# Substitutions in a minibinder against a bacterial ester cyclase

The target is a bacterial ester cyclase, or possibly one domain of it. Its binding site is a set of strands bearing hydrophobic and polar side chains, bordered by a helix and loops.

Target sequence: MKTLKFFCLAFVGTLLFATTSCENAPKNDTSECGDLVIHAEKLSQNIKKYESVWDKIVNERKIDLINTDMFEKDVVLVTSPENIKGIEAFKAYYNNYLVGFSDVKFTIIDAYGQDDRIVKHWRFEGKHTGLFFGIPATGKSVDIEGVTLVKMKNGKIAQEQDFVDNLEFMNQLGIIPKQ

The starting design, a helical minibinder of 94 residues: SEEILKEGERRLKVLKELYEKVAKEKLEELTEEEKAMLEFINYYLDQFEILLNYAMDIQKESPRVAQFIANFLEKNMKDFPYYYYFLMMLMKKS

Backbone model:
């Protein structure tokens, strides 16, 4: 994926340039250049870990990976009517998808981050064969997209907020009333 | 892009105003199924607004992320006529 062209590409792509190196400068100057490199590496690591854990949770149905290894103890899912807080509640919430759907294929189409924030564009495919947030199985197959806003803290997932293509989802499940 | 986000903001305002009118004037006349759909619409519009505001807030710092979100919202805006039609039908309920 393309990076921020002005600084990051010039920084990474211009390691071949004589004019943009982090040389022996006052601690402040060296610290700023070193901070940018360290920050980019941490961000890349966070994105890779994030993608890997969710791929396993959903595609391999490993719900117990929602634990304090990759998630903050006080992890929050921002949703309605009230937020879901803590590992057990977070796990229970997402287990609705694994109980509700079979033949699941979860694809992270694109993930981009800055600082401690990640935004994820994803696709979810599955067959509605179980109870899903109180909705009895419809037998319908779904193929929907969504966006998730993520906050990381100390290399762990601290907060998620899911934005689903809700009208398309309800349409595919056949739960939109006919007029 | 900034154009997509501004258009989203304008269209969202129209839908939210209609939603508010339905919720204020027709709630007692709705079936449980219609109330459930109204609640889904409200949730969706609130979620759309949150994501829209997020993209607007980061547009200067992270234009690629903002464009990514704008593309998603643009796809979702294609569903706005359906939401509008449903809300208008509830307003006509006698």
């Amino acid at each position: 994926m393309k990076t921020l062209k002005f600084f990051c590409l010039a920084f990474v792509g211009t390691l071949l340039f004589a004019t943009t190196s982090c040389e022996n400068a006052p601690k402040n100057d060296t610290s700023e250049c070193g901070d940018l490199v360290i920050h980019a590496e941490k961000l890349s690591q966070n994105i890779k870990k994030y993608e890997s854990v969710w791929d396993k949770i959903v595609n391999e149905r490993k719900i117990d990976l929602i634990n304090t290894d990759m998630f903050e103890k006080d992890v929050v899912l921002v949703t309605s009517p009230e937020n879901i807080k803590g590992i057990e509640a977070f796990k229970a919430y997402y287990n609705n998808y694994l109980v509700g759907f079979s033949d699941v294929k979860f694809t992270i189409i694109d993930a981009y981050g800055q600082d401690d924030r990640i935004v994820k564009h994803w696709r979810f495919e599955g067959k509605h064969t179980g109870l899903f947030f109180g909705i009895p199985a419809t037998g319908k197959s779904v193929d929907i997209e969504g966006v998730t806003l993520v906050k990381m803290k100390n290399g762990k997932i601290a907060q998620e907020q899911d934005f689903v293509d809700n009208l398309e989802f309800m349409n595919q499940l056949g739960i939109i009333p006919k007029q | 892009s900034e154009e997509i986000l501004k258009e989203g903001e304008r269209r969202l305002k129209v839908l939210k105003e209609l939603y508010e009118k339905v919720a204020k004037e027709k709630l007692e006349e709705l079936t449980e199924e219609e109330k459930a759909m109204l609640e889904f619409i409200n949730y969706y519009l609130d979620q759309f607004e949150i994501l829209l505001n997020y993209a607007m807030d980061i547009q200067k710092e992270s234009p690629r992320v903002a464009q990514f979100i704008a593309n998603f919202l643009e796809k979702n805006m294609k569903d706005f006529p359906y939401y509008y039609y449903f809300l208008m039908m509830l307003m006509k309920k006698s």

All structures and binding outcomes here are a computer model's predictions, not measurements. Each step alters the best design so far, called the reference, and is compared with it. Target residues are marked as such, and all others belong to the binder.

## Step 1: p.Ile69Val and p.Tyr83Arg

In binder helix 3, Ile69 rests on target Val119 and Tyr83 on target Leu167. Do these substitutions give better predicted affinity than the starting design has?

Result: No, poorer predicted affinity. The variant cannot be placed reliably on the target, so contacts offer no explanation.

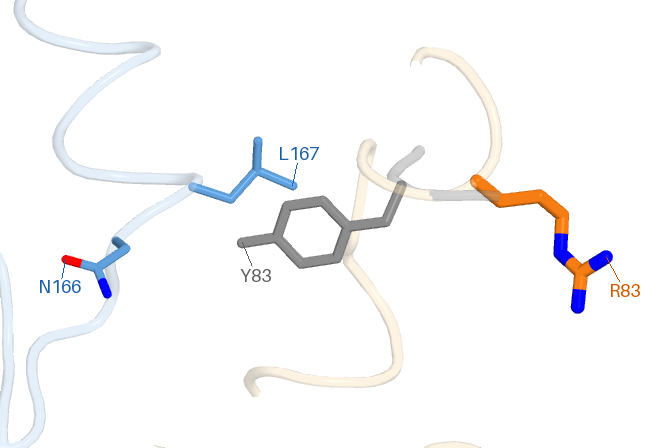
p.Tyr83Arg, laid onto the earlier pose near target Asn166 and Leu167, with the old side chain gray, the new one orange and target residues blue. Each close-up shows one of several predicted models, with close polar atoms joined by dashes; the text follows the consensus of the predictions, so the two can differ.

## Step 2: p.Phe68Ile

Phe68, in helix 3, lies against target strand residues Asp110, Val119, Lys120 and His121. Is the isoleucine variant modelled as a stronger binder than the reference?

Result: Yes, far stronger in the model, and it becomes the reference. Ile68 contacts target Asp110, Ala111, Tyr112 and Val119, while binder Asn76 gains a hydrogen bond to target Asp165. A smaller, branched hydrophobic side chain probably lets the helix settle better against the strands.

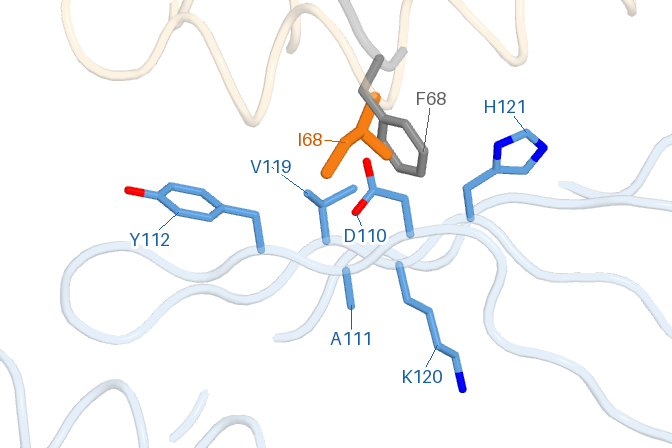
p.Phe68Ile with target Asp110, Ala111, Tyr112, Val119, Lys120 and His121.

## Step 3: p.Lys75Thr and p.Tyr85Asn

In helix 3, Lys75 forms a salt bridge with target Glu145, while Tyr85 has no lasting target contact. Is this pair likely to harm binding?

Result: No, it is predicted to be beneficial, and both substitutions carry forward. Thr75 only grazes target Glu145, but Tyr54, Glu61 and Val65 gain contacts with target Val119, Gln114 and Gly113, respectively. The salt bridge seems dispensable, though neither substitution can take sole credit.

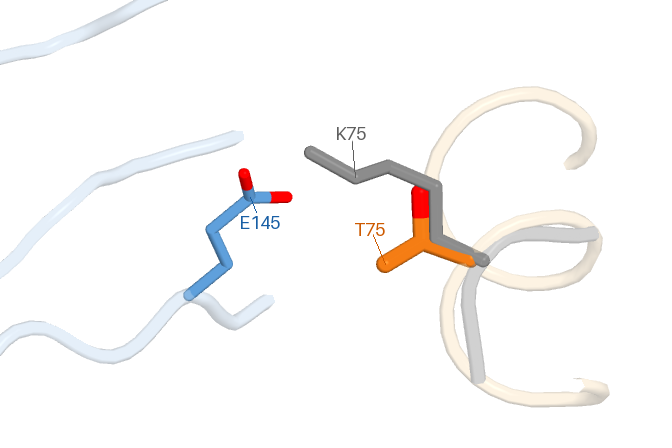
p.Lys75Thr beside target Glu145.

## Step 4: p.Ser62Leu and p.Tyr82Leu

Loop residue Ser62 touches target Gln114, and Tyr82 in helix 3 meets target Leu167, Ile176 and Gln179. Is this variant predicted to be the better binder?

Result: No, predicted far worse. Leu62 still touches target Gln114, but Leu82 merely brushes target Gln179. Leucine may lack the aromatic ring's reach, although the loop change could also contribute.

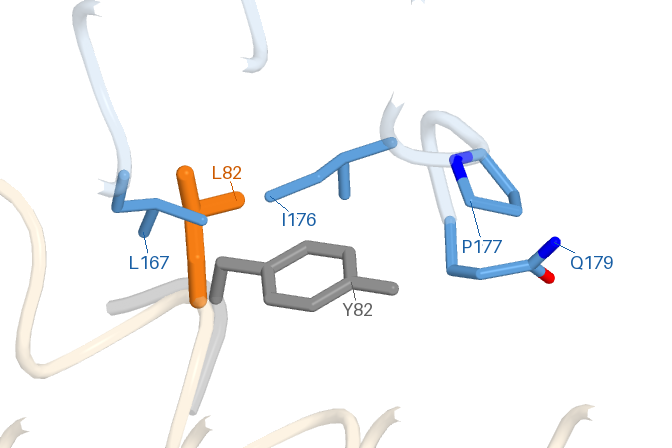
p.Tyr82Leu with target Leu167, Ile176, Pro177 and Gln179.

## Step 5: p.Gln59Ala and p.Arg64Lys

Gln59 in helix 2 has no regular target partner. Arg64 in helix 3 forms a salt bridge with target Asp110 and leans on target Tyr112. Would these substitutions hurt how the binder sticks?

Result: Yes, they are predicted to hurt. Lys64 stays against target Tyr112 but loses the salt bridge despite keeping the charge, which may explain the decline.

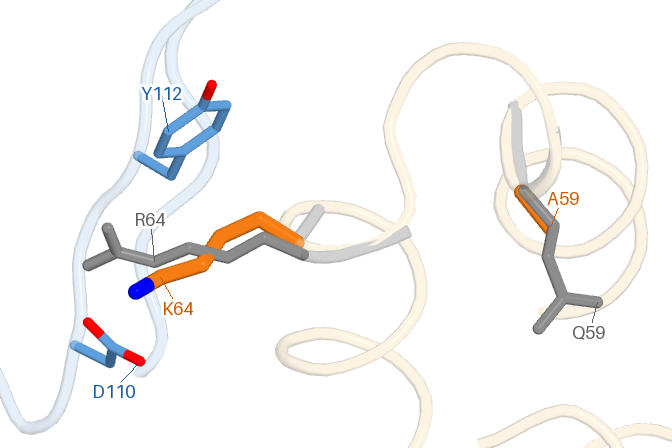
p.Arg64Lys and p.Gln59Ala with target Asp110 and Tyr112, the old binder laid onto the new pose.

## Step 6: p.Phe40His and p.Arg64Val

Phe40 in helix 2 covers target helix residues Asn166, Leu167 and Met170, while Arg64 engages target Asp110 and Tyr112. Does this pair improve predicted affinity?

Result: No, predicted affinity is poorer. His40 keeps only target Met170, and Val64 only target Tyr112. Reduced hydrophobic cover and the missing salt bridge are both plausible causes.

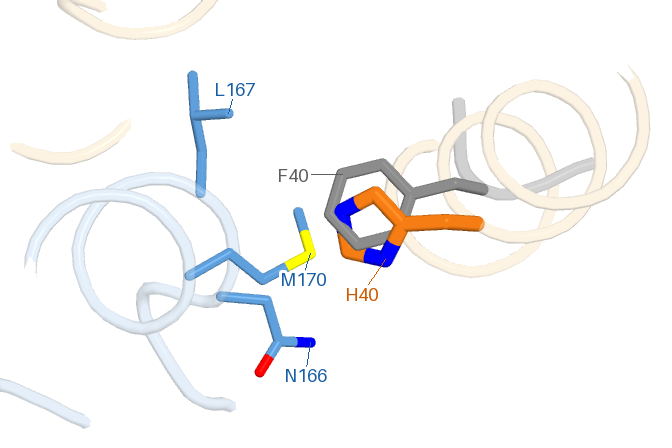
p.Phe40His with target Asn166, Leu167 and Met170.

## Step 7: p.Asp79Phe and p.Tyr82Leu

Asp79 in helix 3 touches target Leu167 and sits near another negative charge, target Asp165. Tyr82 spans target Leu167, Ile176 and Gln179. Is the variant computed to bind more strongly?

Result: No, it is computed to be weaker. Phe79 meets target Glu168, and Leu82 has no persistent contact. Any relief from charge repulsion appears outweighed by lost packing.

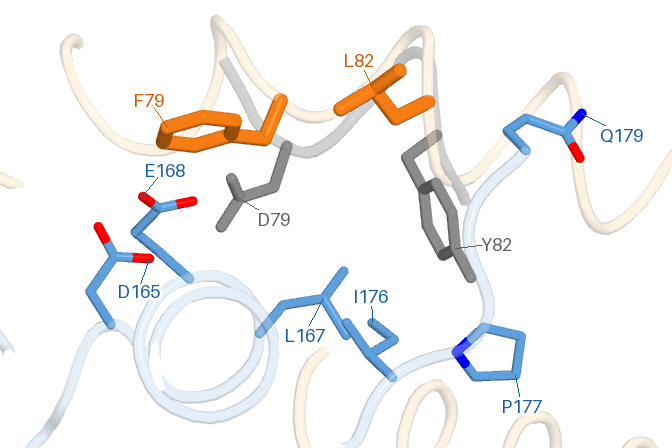
p.Tyr82Leu and p.Asp79Phe with target Asp165, Leu167, Glu168, Ile176 and Gln179.

## Step 8: p.Tyr43Gln and p.Tyr83Leu

Tyr43 in helix 2 skims target Ser80 and Asn166, and Tyr83 rests on target Leu167. Are these substitutions likely to harm binding?

Result: No, they are predicted to be neutral, and the reference stays. Gln43 touches target Phe11, while Leu83 keeps target Leu167, suggesting that this hydrophobic contact needs no aromatic ring.

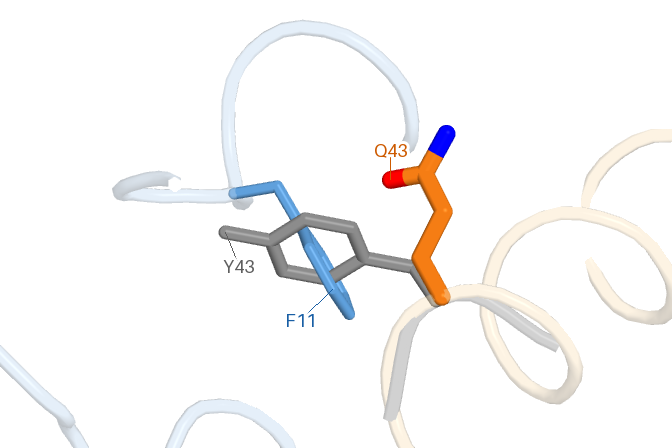
p.Tyr43Gln with target Phe11, the old binder laid onto the new pose.

## Step 9: p.Ile50Gln and p.Asp79Val

Ile50 in helix 2 sits against target Phe163, and Asp79 lies by target Asp165 and Leu167. Is this variant predicted to bind better?

Result: No, predicted far worse. Gln50 scarcely reaches target Gln161 and Phe163, and Val79 just grazes target Asp165. A polar amide probably suits the aromatic surface poorly, but position 79 also loses its packing.

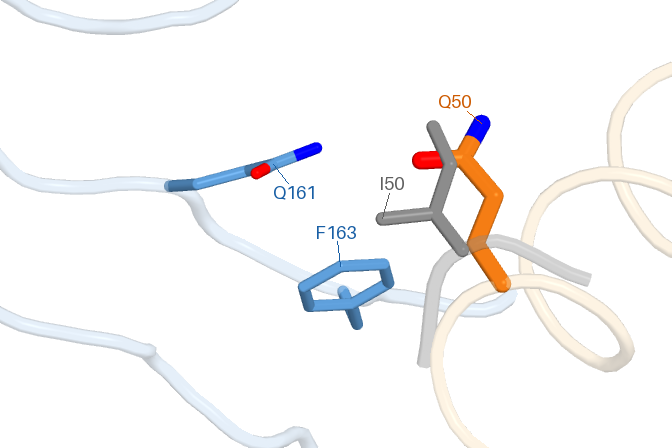
p.Ile50Gln with target Gln161 and Phe163.

## Step 10: p.Met37Val

Met37, in helix 2, makes glancing contact with target Leu167. Would valine hurt the binder's hold?

Result: Yes, it is predicted to hurt. Val37 meets target Pro177, while binder Glu61 loses a salt bridge to target Arg117. That bridge also disappears in the neutral step 8, so the contacts give no clear explanation.

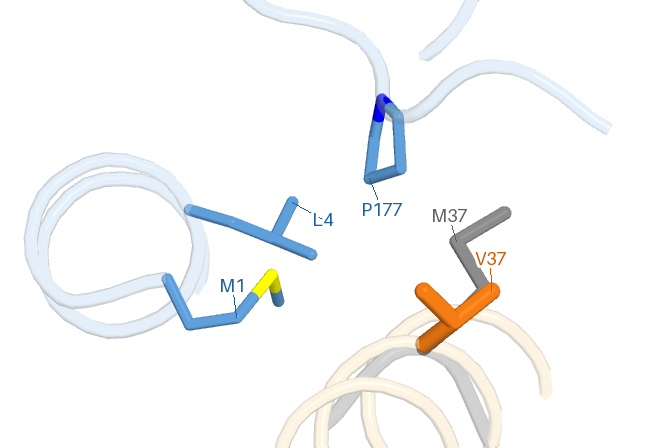
p.Met37Val with target Met1, Leu4 and Pro177, the old binder laid onto the new pose.

## Step 11: p.Arg64Ala and p.Phe86Ile

Arg64 pairs with target Asp110 and touches target Tyr112. Farther along helix 3, Phe86 brushes target Gln179. Do these substitutions give better modelled affinity?

Result: No, far poorer modelled affinity. Ala64 keeps only target Tyr112, Ile86 has no stable partner, and Ile68 loses target Val119. Removing the salt bridge may loosen neighbouring packing, though the two substitutions' effects cannot be separated.

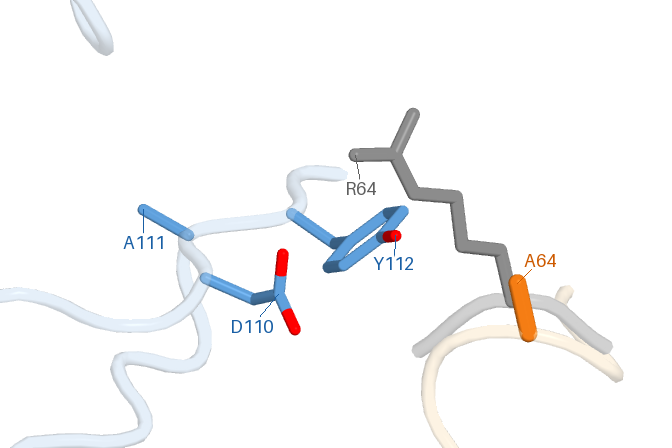
p.Arg64Ala with target Asp110, Ala111 and Tyr112.

## Step 12: p.Phe86Tyr and p.Met89Lys

Late in helix 3, Phe86 lightly touches target Gln179, and Met89 makes no consistent contact. Is this variant expected to be a stronger binder?

Result: No, it is expected to be weaker. Tyr86 and Lys89 only skim the target's tail, and Tyr82 gains a backbone hydrogen bond to target Gln179. These peripheral contacts do not explain the decline.

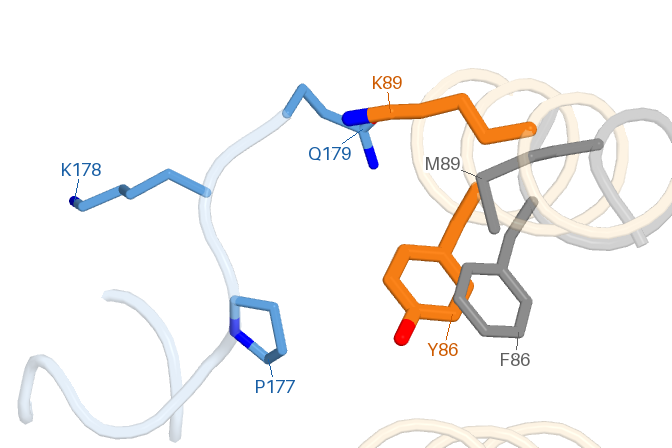
p.Phe86Tyr and p.Met89Lys with target Pro177, Lys178 and Gln179.

## Step 13: p.Tyr54Phe and p.Asp79His

Tyr54 in helix 2 lies on target Val119 and Leu149, while Asp79 neighbours target Asp165 and Leu167. Is the pair likely to harm binding?

Result: Yes, it is predicted to be harmful. Phe54 retains only target Leu149. His79 hydrogen-bonds to target Asp165 and contacts target Leu167 and Glu168. Those gains may not offset contacts lost at binder positions 54, 61 and 65.

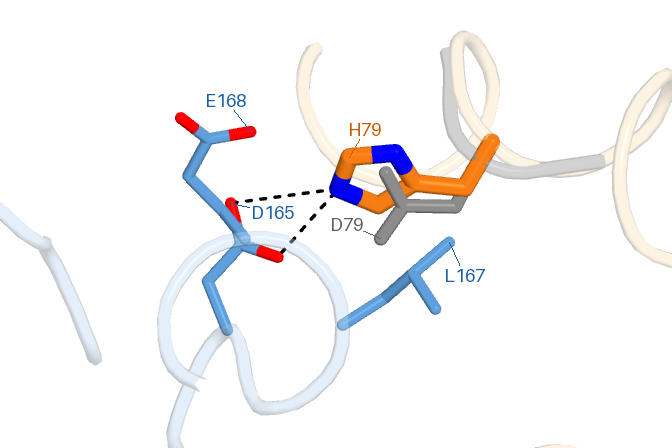
p.Asp79His with target Asp165, Leu167 and Glu168, the old binder laid onto the new pose.

## Step 14: p.Ile68Arg and p.Tyr82Phe

Ile68 nestles among target Asp110, Ala111, Tyr112, Val119 and His121. Tyr82 meets target Leu167, Ile176 and Gln179. Is this variant predicted to be the better binder?

Result: No, predicted far worse. Arg68 gains a salt bridge to target Asp110 and a hydrogen bond to target Tyr112, but gives up most of isoleucine's packing. Phe82 keeps target Leu167 and Ile176, making position 68 the likelier, though unproven, cause.

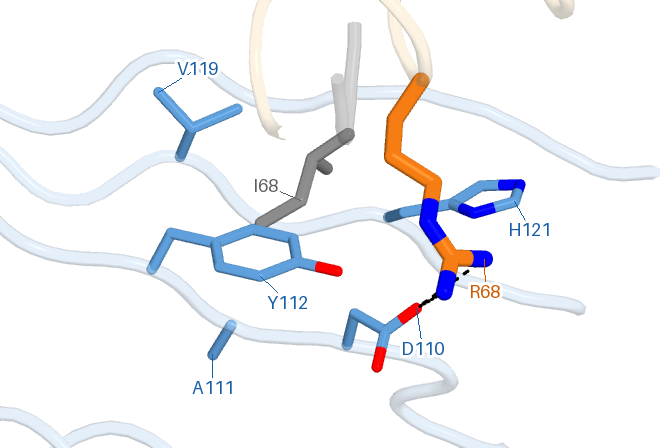
p.Ile68Arg with target Asp110, Ala111, Tyr112, Val119 and His121.

## Step 15: p.Ile50Trp

Ile50 contacts target Phe163. Would a bulky tryptophan hurt how the binder sticks?

Result: No, the model predicts no real effect, and Ile50 stays. Trp50 reaches target Leu149, Gln161 and Phe163, but binder Leu51 loses target Val147 and Leu149. The larger ring seems to gain packing at its neighbour's expense.

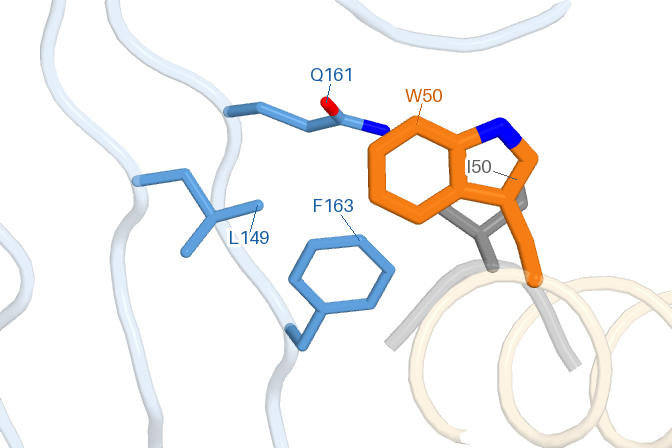
p.Ile50Trp with target Leu149, Gln161 and Phe163.

## Step 16: p.Tyr44Ile and p.Val65Met

Tyr44 in helix 2 has no sustained target contact. Val65 in helix 3 touches target Tyr112, Gly113 and Val119. Does this pair give better predicted affinity than the reference has?

Result: Yes, better predicted affinity, and both substitutions join the reference. Met65 keeps valine's partners and adds target Gln114 and Arg117. Ile44 grazes target Asn166 and Leu167, while Phe40 gains target Ile176. Methionine's flexible length plausibly covers the strands better, but either substitution could contribute.

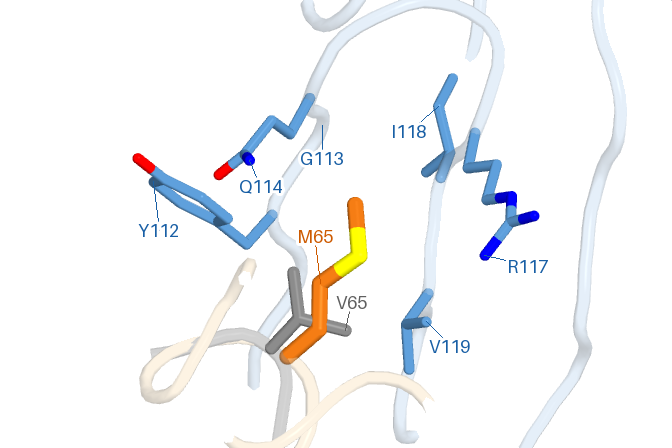
p.Val65Met with target Tyr112, Gly113, Gln114, Arg117, Ile118 and Val119.

## Step 17: p.Ile69Val and p.Asn76Gly

In helix 3, Ile69 rests on target Val119, and Asn76 just reaches target Asp165. Is this variant modelled as a stronger binder?

Result: No, it is modelled as equivalent, and neither substitution is kept. Val69 preserves the contact, while Gly76 has no regular partner. Valine's apparent tolerance hints that Arg83 is the liability in step 1, although the backgrounds differ.

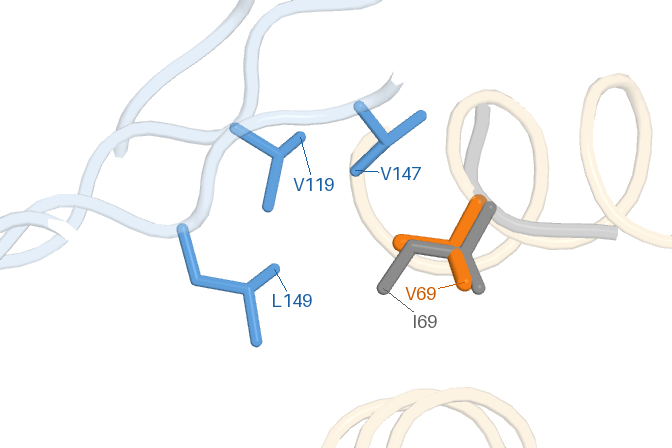
p.Ile69Val with target Val119, Val147 and Leu149.

## Step 18: p.Arg64Lys

Arg64 still forms a salt bridge with target Asp110 and leans on target Tyr112. Is lysine likely to harm binding?

Result: No, it is predicted to be neutral, and Arg64 stays. Lys64 preserves both interactions. In step 5, with another background and a second substitution, it loses the bridge, so forming the charge pair seems to matter more than which basic residue supplies it.

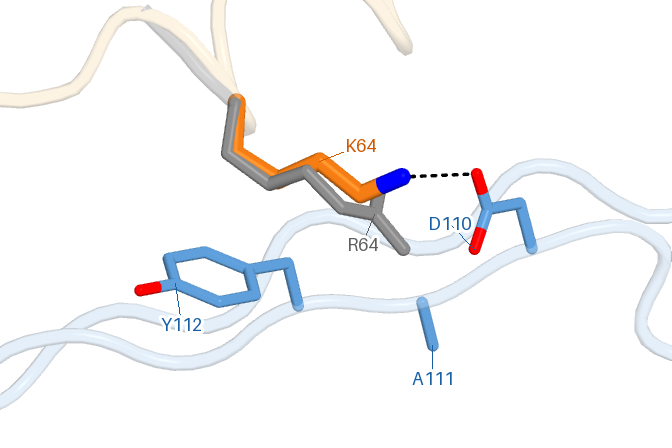
p.Arg64Lys with target Asp110, Ala111 and Tyr112.

## The resulting design

The best design comes from step 16 and is predicted to bind far better than the start. It carries p.Tyr44Ile, p.Val65Met, p.Phe68Ile, p.Lys75Thr and p.Tyr85Asn.

Final sequence: SEEILKEGERRLKVLKELYEKVAKEKLEELTEEEKAMLEFINYILDQFEILLNYAMDIQKESPRMAQIIANFLETNMKDFPYYYNFLMMLMKKS

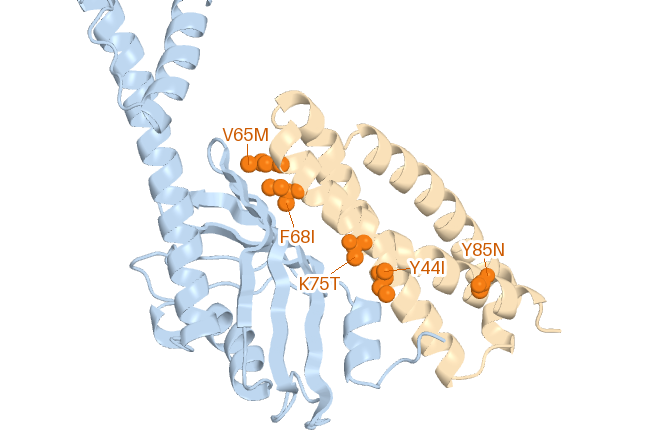
The final complex, with the target pale blue, the binder pale orange and side chains that differ from the start as orange spheres.

## What this target wants from a binder

The predictions favor well-fitted hydrophobic side chains across the target's strands. The clearest preference is for isoleucine over phenylalanine at binder position 68, and methionine at 65 has support from a paired change. Position 69 appears to accept isoleucine or valine, and position 50 accepts isoleucine or tryptophan against target Phe163. Leu51 and Phe72, neither of them varied, complete this surface with Tyr54.

Around that core, the predictions favor a basic residue at 64 that reaches target Asp110, aromatic rings at 40 and 82 near target Leu167, a hydrophobic side chain at 83, and methionine over valine at 37. Asp79 looks worth keeping despite the nearby like charge: every variant replacing it fares worse, always alongside another substitution, and in the final model it forms a salt bridge with target Lys178.

Mostly on the evidence of paired changes, the predictions argue against arginine at 68 or 83, glutamine at 50, histidine at 40, leucine at 82 and uncharged residues at 64. They favor keeping hydrophobic packing over trading it for new polar contacts.